Nanobody design against the bacterial UPF0311 protein NSE01_35070

Target, NSE01_35070: MDRRGLLGGLAAGGAALASGAGTAAAAEPPAGPRPVLVYTAVALLEERVSHGKTPYGERFRIPIIGGTFEGPEIRGRIVPGGADWQLLRADGYLELLADYFMETDDKVQIKVFNRGLIQTVPGPDGQRYAMTTPRFEAPLGKYGWLNQFIFAGTVAPGEGKVPSVRLSIYKLV

Starting nanobody, numbered sequentially: QLQLVESGGGLVQAGGSMRLSCAASRNIESVSMGWHRQAPGKQRELVAKIESFIVAYADSVKGRFTISRDNTKNTVYLQMNSLKVEDTAVYYCAARYSKGEPPYWGQGTQVTVSS

A model of the two together, with the target as the first chain:
């Protein structure tokens, strides 16, 4: 890391400077991230508890009481006892902050910290934005790949008599 | 005080469809909304509920009924398809602000399914 000498802008060969034309390469962004499905899940929920309106919006707590998840390389159950700390903003968006554990069929416990943003009223095009970005803390070993990617997910209502949500989780590659 | 007014009930033949509406007097964006029904001689039972974007259905109506809401109209809907005679009941709209609080009830609307 040499602080370079006193060389005031004296001539480098023109051919060396002409190679700088290749810097136009910054005109194309890299190929966008690609989602690869990792698992789907059904999280079972208790009725939400309102903690009242705050200057930030209405705060809710939704206990997570169980569920299942399944994918090509991972499957198991959702451990009861976590919660989703939701904030309903004045603009009609719902912020999710789910904090819970998953347990694989071979008994590995994995922490999940899942942030999300849900449009509670459909937009002008009739579509509803509902996306999440979970973060995992998996023990070193078989499921350690969960610590090595950025993830995105979708969230939709479940269909049972017990309140639930259906999640689809993708790693970005 | 939140008031609920149901509409859309009536007589329908088995296999038919009907949509119930529940108009609320206040914003329902942060309110848990639901439909219950009471058939003659039976206890009132939950049919469907919607809490934010989360829905739940009684087993007897799953796949046939759909709950939805329009927050801009402060209205909750129950779309009932493939109706059966056993769906005959008074249908009540219910609202609750939080677990542990008593619900608000509408006056109910009669649904009669004839064979």
């Amino acid at each position: 890391m040499d602080r370079r000498g006193l060389l005031g802008g004296l001539a480098a060969g023109g051919a060396a400077l002409a190679s700088g034309a290749g810097t136009a390469a910054a005109a194309e962004p890299p190929a966008g991230p690609r989602p690869v499905l990792v698992y789907t899940a059904v999280a079972l929920l208790e009725e939400r508890v309102s903690h009242g309106k705050t200057p930030y919006g209405e705060r809710f707590r939704i206990p997570i009481i169980g569920g299942t998840f399944e994918g090509p390389e991972i499957r198991g159950r959702i451990v009861p006892g976590g919660a989703d700390w939701q904030l309903l903003r004045a603009d009609g968006y719902l912020e999710l902050l789910a904090d819970y554990f998953m347990e694989t069929d071979d008994k590995v416990q994995i922490k999940v910290f899942n942030r999300g943003l849900i449009q509670t009223v459909p937009g002008p095009d009739g579509q509803r934005y509902a996306m999440t970005t979970p973060r995992f803390e998996a023990p070193l070993g078989k499921y350690g790949w969960l610590n090595q990617f950025i993830f995105a997910g979708t969230v939709a209502p479940g269909e049972g008599k017990v309140p639930s949500v259906r999640l689809s989780i993708y790693k970005l590659v | 005080q939140l008031q609920l007014v149901e509409s859309g009930g009536g007589l329908v033949q088995a296999g038919g469809s009907m949509r119930l509406s529940c108009a609320a007097s206040r914003n329902i964006e942060s309110v848990s909304m639901g439909w219950h029904r009471q058939a003659p001689g039976k206890q009132r039972e939950l049919v469907a509920k919607i809490e934010s974007f989360i829905v739940a259905y009684a087993d007897s109506v799953k796949g046939r009924f759909t709950i939805s809401r329009d927050n801009t109209k402060n209205t909750v809907y129950l779309q009932m398809n493939s109706l059966k005679v056993e769906d005959t009941a008074v249908y009540y709209c219910a609202a609750r602000y939080s677990k542990g609080e008593p619900p608000y009830w509408g006056q109910g609307t009669q649904v009669t399914v004839s064979s």

All structures and binding effects here are predictions, as none of these binders has been made or tested.

1. Problem: What follows from alanine in place of Glu51 and threonine in place of Val55, both in the binder's CDR2? Solution: Predicted affinity increases, and both mutations are kept. Glu51 hydrogen-bonds to the backbone of target Arg48 but lies near target Glu47, another negative charge. Ala51 still rests against Arg48, while Thr55 only grazes target Pro157, where valine packs. Relief of charge repulsion is the likely benefit, although neither mutation is tried alone.

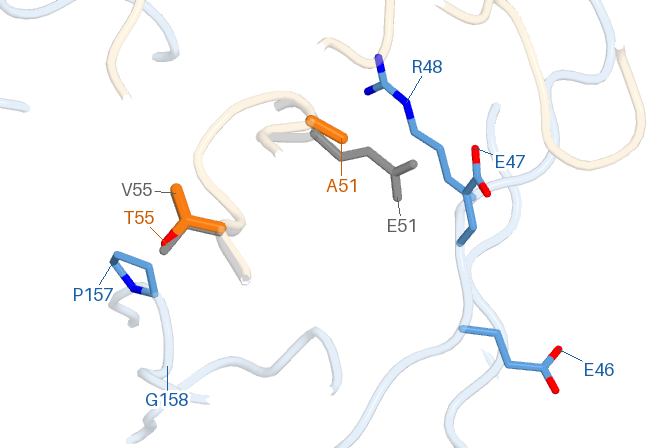
Alanine in place of Glu51 and threonine in place of Val55, with old side chains gray, new ones orange, and target residues including Glu47, Arg48 and Pro157 blue. The close-ups each come from a single predicted structure, whose polar contacts are dashed; the text follows the consensus of the predictions, so the two can differ.

2. Problem: How does the binder fare with isoleucine in place of Ser30 in CDR1 and tyrosine in place of Ser52 in CDR2? Solution: It ranks far lower than the best design so far. Ser30 hydrogen-bonds to target Arg48 and Glu58, and Ser52 lightly contacts target Arg48, Leu94 and Thr120. The variant cannot be placed reliably, so crowding by the larger side chains is only a possibility.

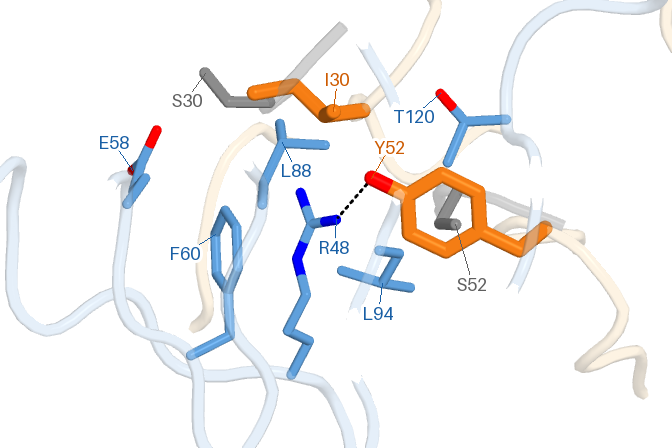
Isoleucine in place of Ser30 and tyrosine in place of Ser52, with target Arg48, Glu58, Leu94 and Thr120.

3. Problem: What does glutamate in place of Ser52 do on its own? Solution: Predicted affinity decreases sharply, so serine stays. No dependable binding arrangement emerges for the variant. Together with the previous round, this suggests that the space beside target Leu94 and Thr120 suits a small residue, even with the target's positive Arg48 nearby.

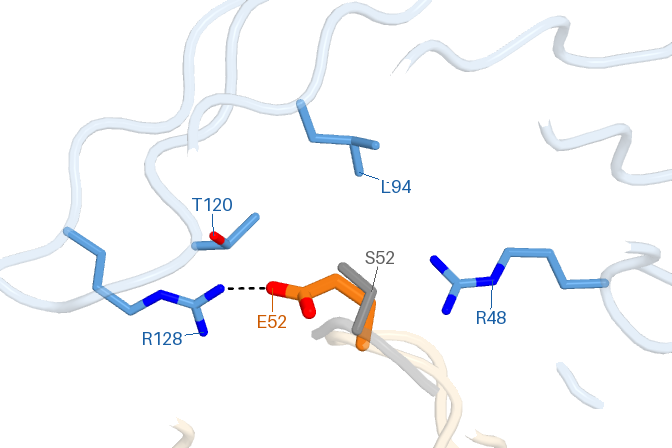
Glutamate in place of Ser52, with target Arg48, Leu94, Thr120 and Arg128.

4. Problem: What is the effect of tyrosine in place of Val31 in CDR1? Solution: The variant comes out ahead in the prediction and becomes the best design so far. Valine only brushes target Arg48, whereas the Tyr31 backbone hydrogen-bonds to it. Binder Tyr97 also gains packing against target Ser50 and hydrogen bonds to Ser50 and Glu58, so the new ring may help indirectly by positioning CDR3.

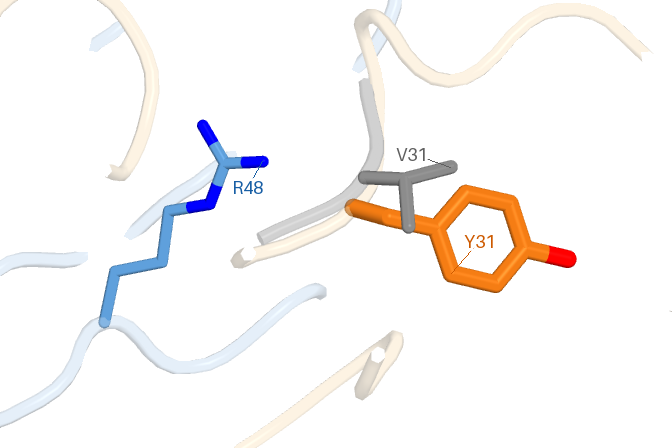
Tyrosine in place of Val31, with target Arg48.

5. Problem: Next door in CDR1, what does tyrosine in place of Ser30 do? Solution: The design ranks far lower. Tyr30 keeps the backbone hydrogen bond to target Arg48 and reaches target Leu88, but loses serine's bond to target Glu58. Binder Tyr31 and Ala51 also lose contacts with Arg48. A bulky ring here probably shifts the binder at a cost that its new contacts cannot repay.

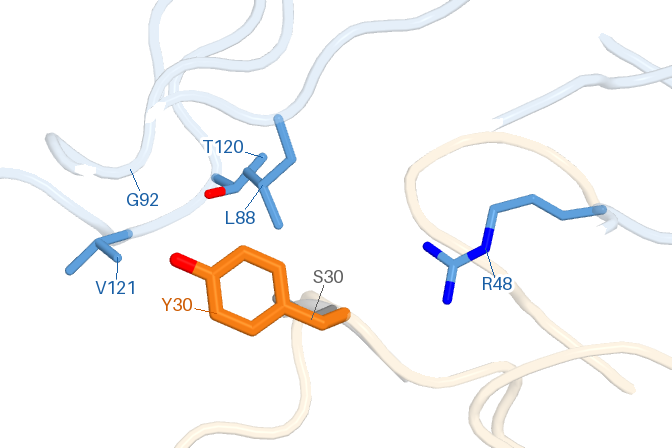
Tyrosine in place of Ser30, with target Arg48, Leu88 and Thr120 and the old binder overlaid on the new pose.

6. Problem: What happens with phenylalanine in place of Ser30 and, in CDR3, isoleucine in place of Arg96? Solution: The pair falls far behind in the prediction. Phe30 lies against target Leu88 and Thr120 but has no hydroxyl for target Glu58. Arg96's salt bridge to target Glu47 disappears, and Ile96 makes no lasting contact. Binder Ser32 and Lys49 engage Glu47 instead, apparently without making up for the losses.

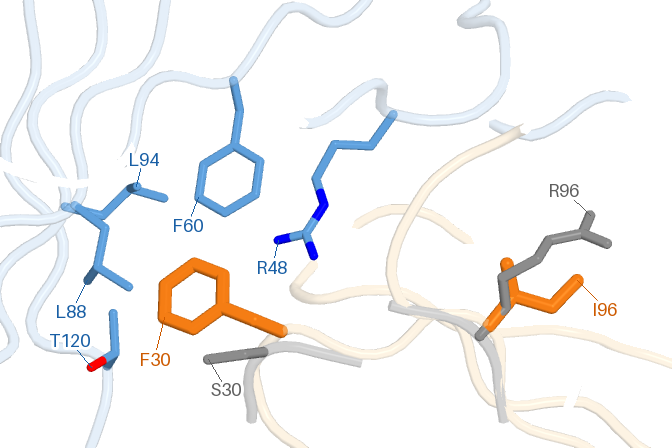
Phenylalanine in place of Ser30 and isoleucine in place of Arg96, with target Arg48, Leu88 and Thr120 and the old binder overlaid on the new pose.

7. Problem: How does leucine in place of Tyr97 in CDR3 compare? Solution: Predicted affinity decreases, and tyrosine stays. Tyr97 packs against target Ser50 and hydrogen-bonds to both it and target Glu58; leucine merely skims Ser50. Binder Ser98 and Lys99 lose contacts too, suggesting that the ring and its hydroxyl steady this stretch of loop.

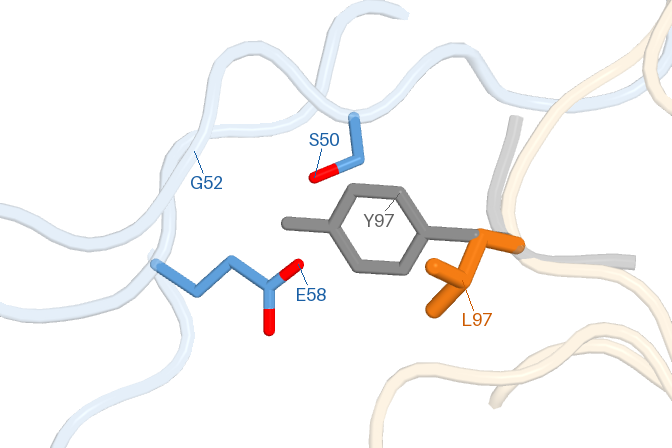
Leucine in place of Tyr97, with target Ser50, Gly52 and Glu58.

8. Problem: What comes of leucine in place of Glu29 in CDR1 and isoleucine in place of Phe53 in CDR2? Solution: The design ranks higher, and both mutations carry forward. Position 29 trades contacts with target Leu88 and Thr120 for a backbone hydrogen bond to target Arg48. Ile53 gives up target Leu94 but retains the hydrophobic patch of Ile118, Val155 and Val165. Binder Ile54 adds packing against target Ile62 and Ser164, and binder Thr55 pairs with the Ser164 backbone. The smaller isoleucine may let CDR2 settle closer, but the two mutations' effects cannot be separated.

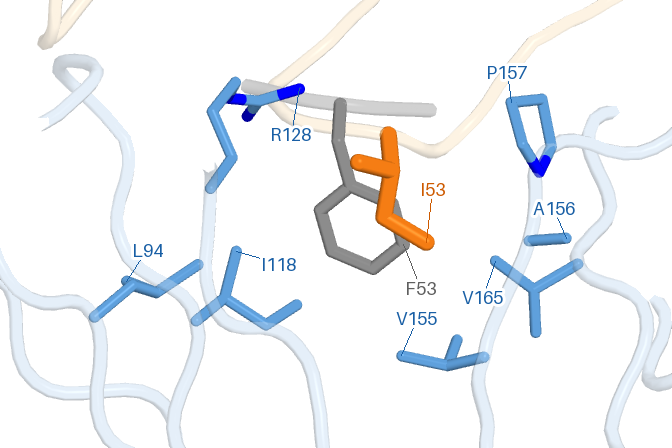
Isoleucine in place of Phe53, with target Leu94, Ile118, Val155 and Val165.

9. Problem: Within CDR2, what do threonine in place of Ile53 and glutamate in place of Ala56 do? Solution: Predicted affinity decreases greatly, and neither is kept. Ile53 covers the hydrophobic patch, and Ala56 rests on target Pro163. Polar replacements plausibly suit these nonpolar surfaces poorly, though the variant's position is too uncertain to show its contacts.

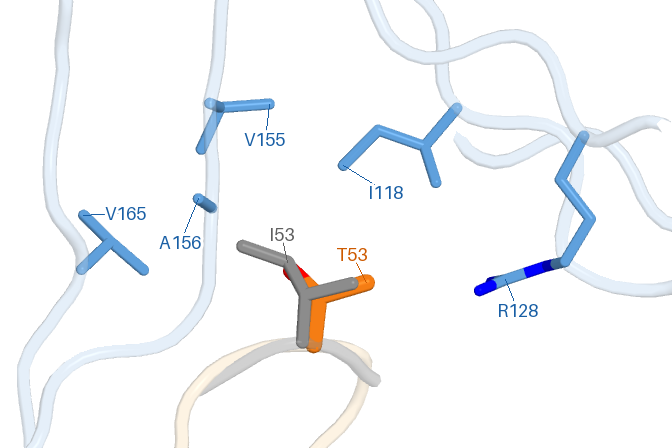
Threonine in place of Ile53, with target Ile118, Val155 and Val165 and the variant overlaid on the earlier design's pose.

10. Problem: Where does isoleucine in place of Tyr31 in CDR1 leave the design? Solution: It ranks lower than the best design so far. At this stage either residue only grazes target Arg48, so direct contact does not explain the difference. Binder Tyr97, however, loses its packing on target Ser50 and its bond to target Glu58, again suggesting that Tyr31 supports CDR3.

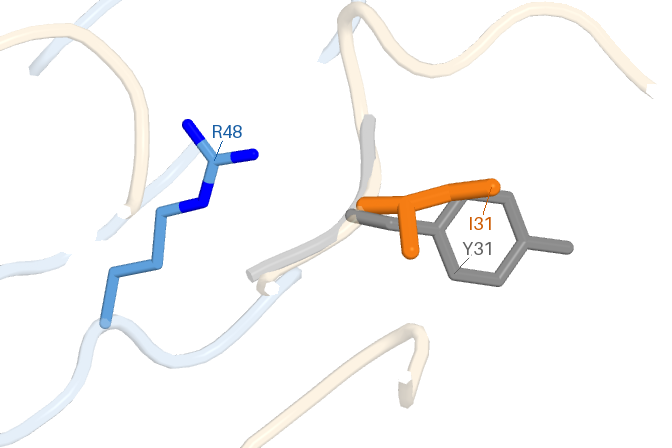
Isoleucine in place of Tyr31, with target Arg48.

11. Problem: What results from isoleucine in place of Thr55 in CDR2? Solution: The variant comes out behind in the prediction. Both residues pack against target Pro157, but only threonine hydrogen-bonds to the backbones of target Gly158 and Ser164. Binder Ile54 also loses some packing. The small hydroxyl-bearing side chain seems better matched to this stretch of target backbone.

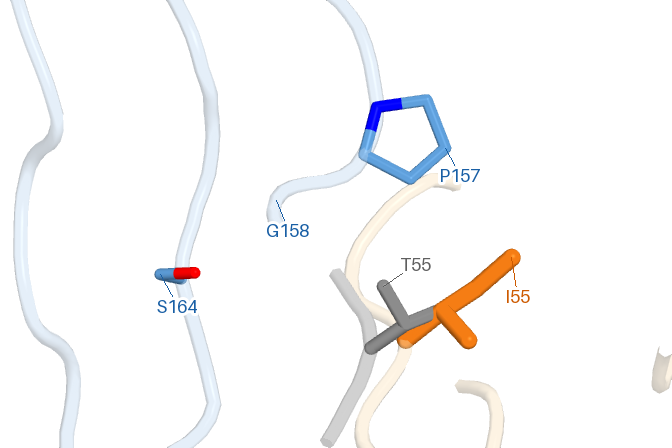
Isoleucine in place of Thr55, with target Pro157, Gly158 and Ser164.

12. Problem: How does the design respond to serine in place of Glu101 in CDR3? Solution: Predicted affinity is essentially unchanged, and the mutation is not adopted. Neither residue contacts the target consistently. Binder Lys62 loses its packing against target Glu159, apparently at little cost.

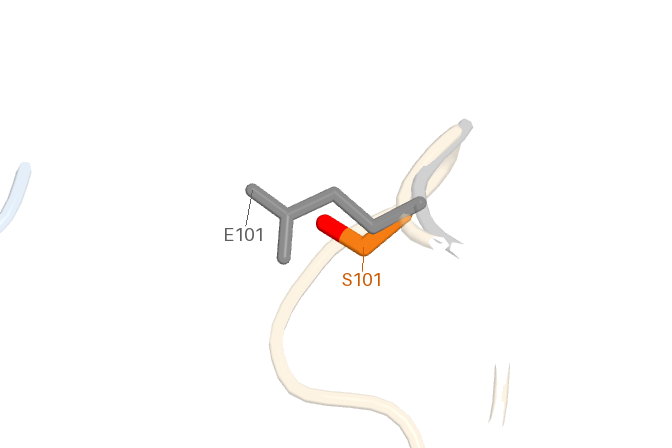
Serine in place of Glu101, with no target residue near enough to draw.

13. Problem: What follows from lysine in place of Ala51 in CDR2 and alanine in place of Arg96 in CDR3? Solution: This combination ranks far lower. In the best design so far, Ala51 sits against target Arg48 and Arg96 pairs with target Glu47. The variant has no trustworthy pose, but alanine cannot form that salt bridge, and lysine may crowd or repel Arg48. Either mutation could be responsible.

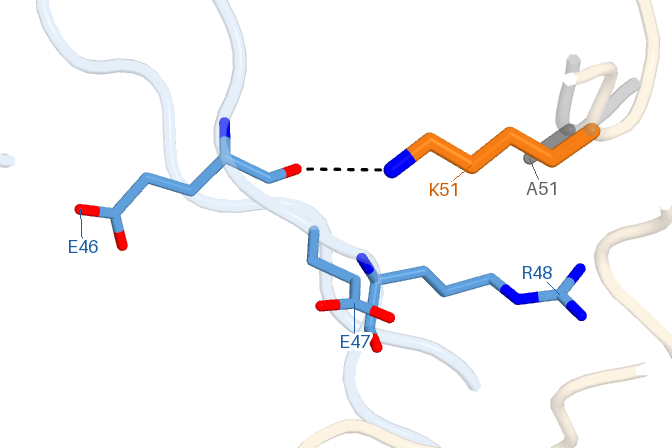
Lysine in place of Ala51, with target Glu46, Glu47 and Arg48.

14. Problem: What about histidine in place of Thr55 in CDR2, with asparagine in place of Ser98 in CDR3? Solution: Predicted affinity decreases, so both are dropped. Asn98 reproduces serine's contacts with target Ser50. His55 holds on to target Pro157 and Ser164 but lacks the hydrogen bond to Gly158. Binder Ile54 loses packing, as in round 11, which points tentatively to position 55, although binder Lys99 also loses its backbone pairing with target Arg48.

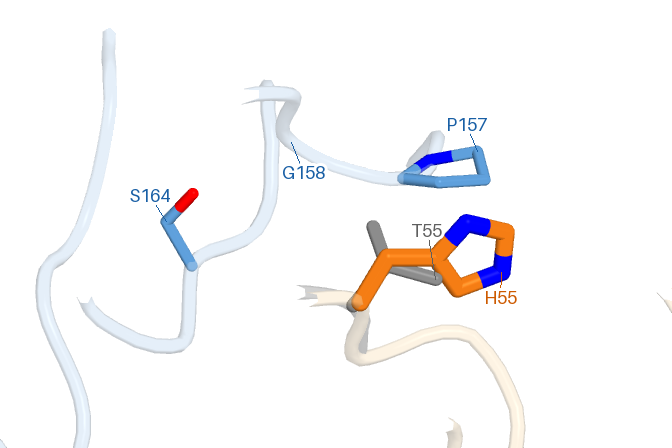
Histidine in place of Thr55, with target Pro157, Gly158 and Ser164.

15. Problem: How do proline in place of Tyr57 in CDR2 and lysine in place of Arg96 in CDR3 fare? Solution: They come out far behind in the prediction. Lys96 preserves the salt bridge to target Glu47. Pro57 loses tyrosine's packing on target Glu159 and its backbone pairing with target Gly160, while binder Ile54 and Thr55 lose packing too. Proline, rigid and lacking a backbone amide hydrogen, is the likelier cause, though it is not tried alone.

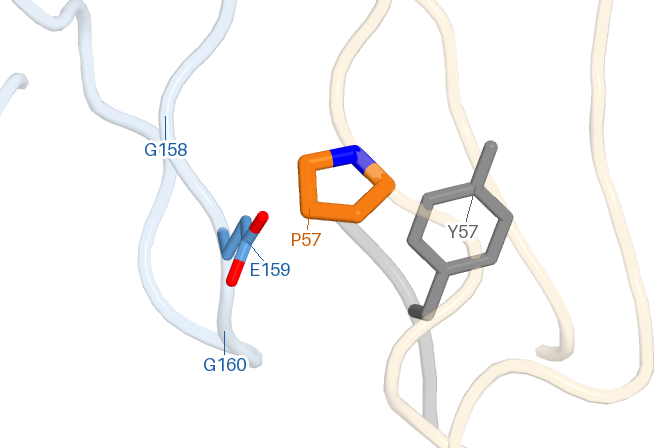
Proline in place of Tyr57, with target Gly158, Glu159 and Gly160 and the old binder overlaid on the new pose.

The best design overall combines Leu29, Tyr31, Ala51, Ile53 and Thr55 from rounds 1, 4 and 8. It ranks far higher than the start, and its interface is predicted with confidence.

Final sequence: QLQLVESGGGLVQAGGSMRLSCAASRNILSYSMGWHRQAPGKQRELVAKIASIITAYADSVKGRFTISRDNTKNTVYLQMNSLKVEDTAVYYCAARYSKGEPPYWGQGTQVTVSS

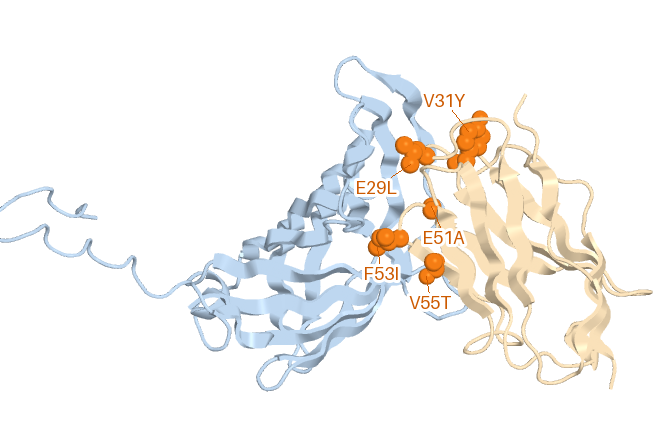
The whole final complex, with the target pale blue, the binder pale orange and side chains that differ from the start as orange spheres.

Against this target, the predictions favor a CDR2 that combines hydrophobic packing with hydrogen bonds to the target's backbone. Binder Ile53 and Ile54 cover the nonpolar surface around target Val165, Thr55 bonds to target Gly158 and Ser164, and Tyr57 pairs with target Gly160. At the polar part of the site, they favor small Ser30 and aromatic Tyr97 bonding to target Glu58, small neutral Ala51 beside target Arg48, and positive Arg96 and Lys99 facing target Glu47 and Glu46. Binder Tyr31 appears to lend indirect support.

The predictions disfavor bulk at binder positions 30 and 52, aliphatic replacements for Tyr31 or Tyr97, and larger residues at 55. On the less certain evidence of paired mutations, they also disfavor charge at 51 or 56, polarity at 53, proline at 57 and loss of the positive charge at 96.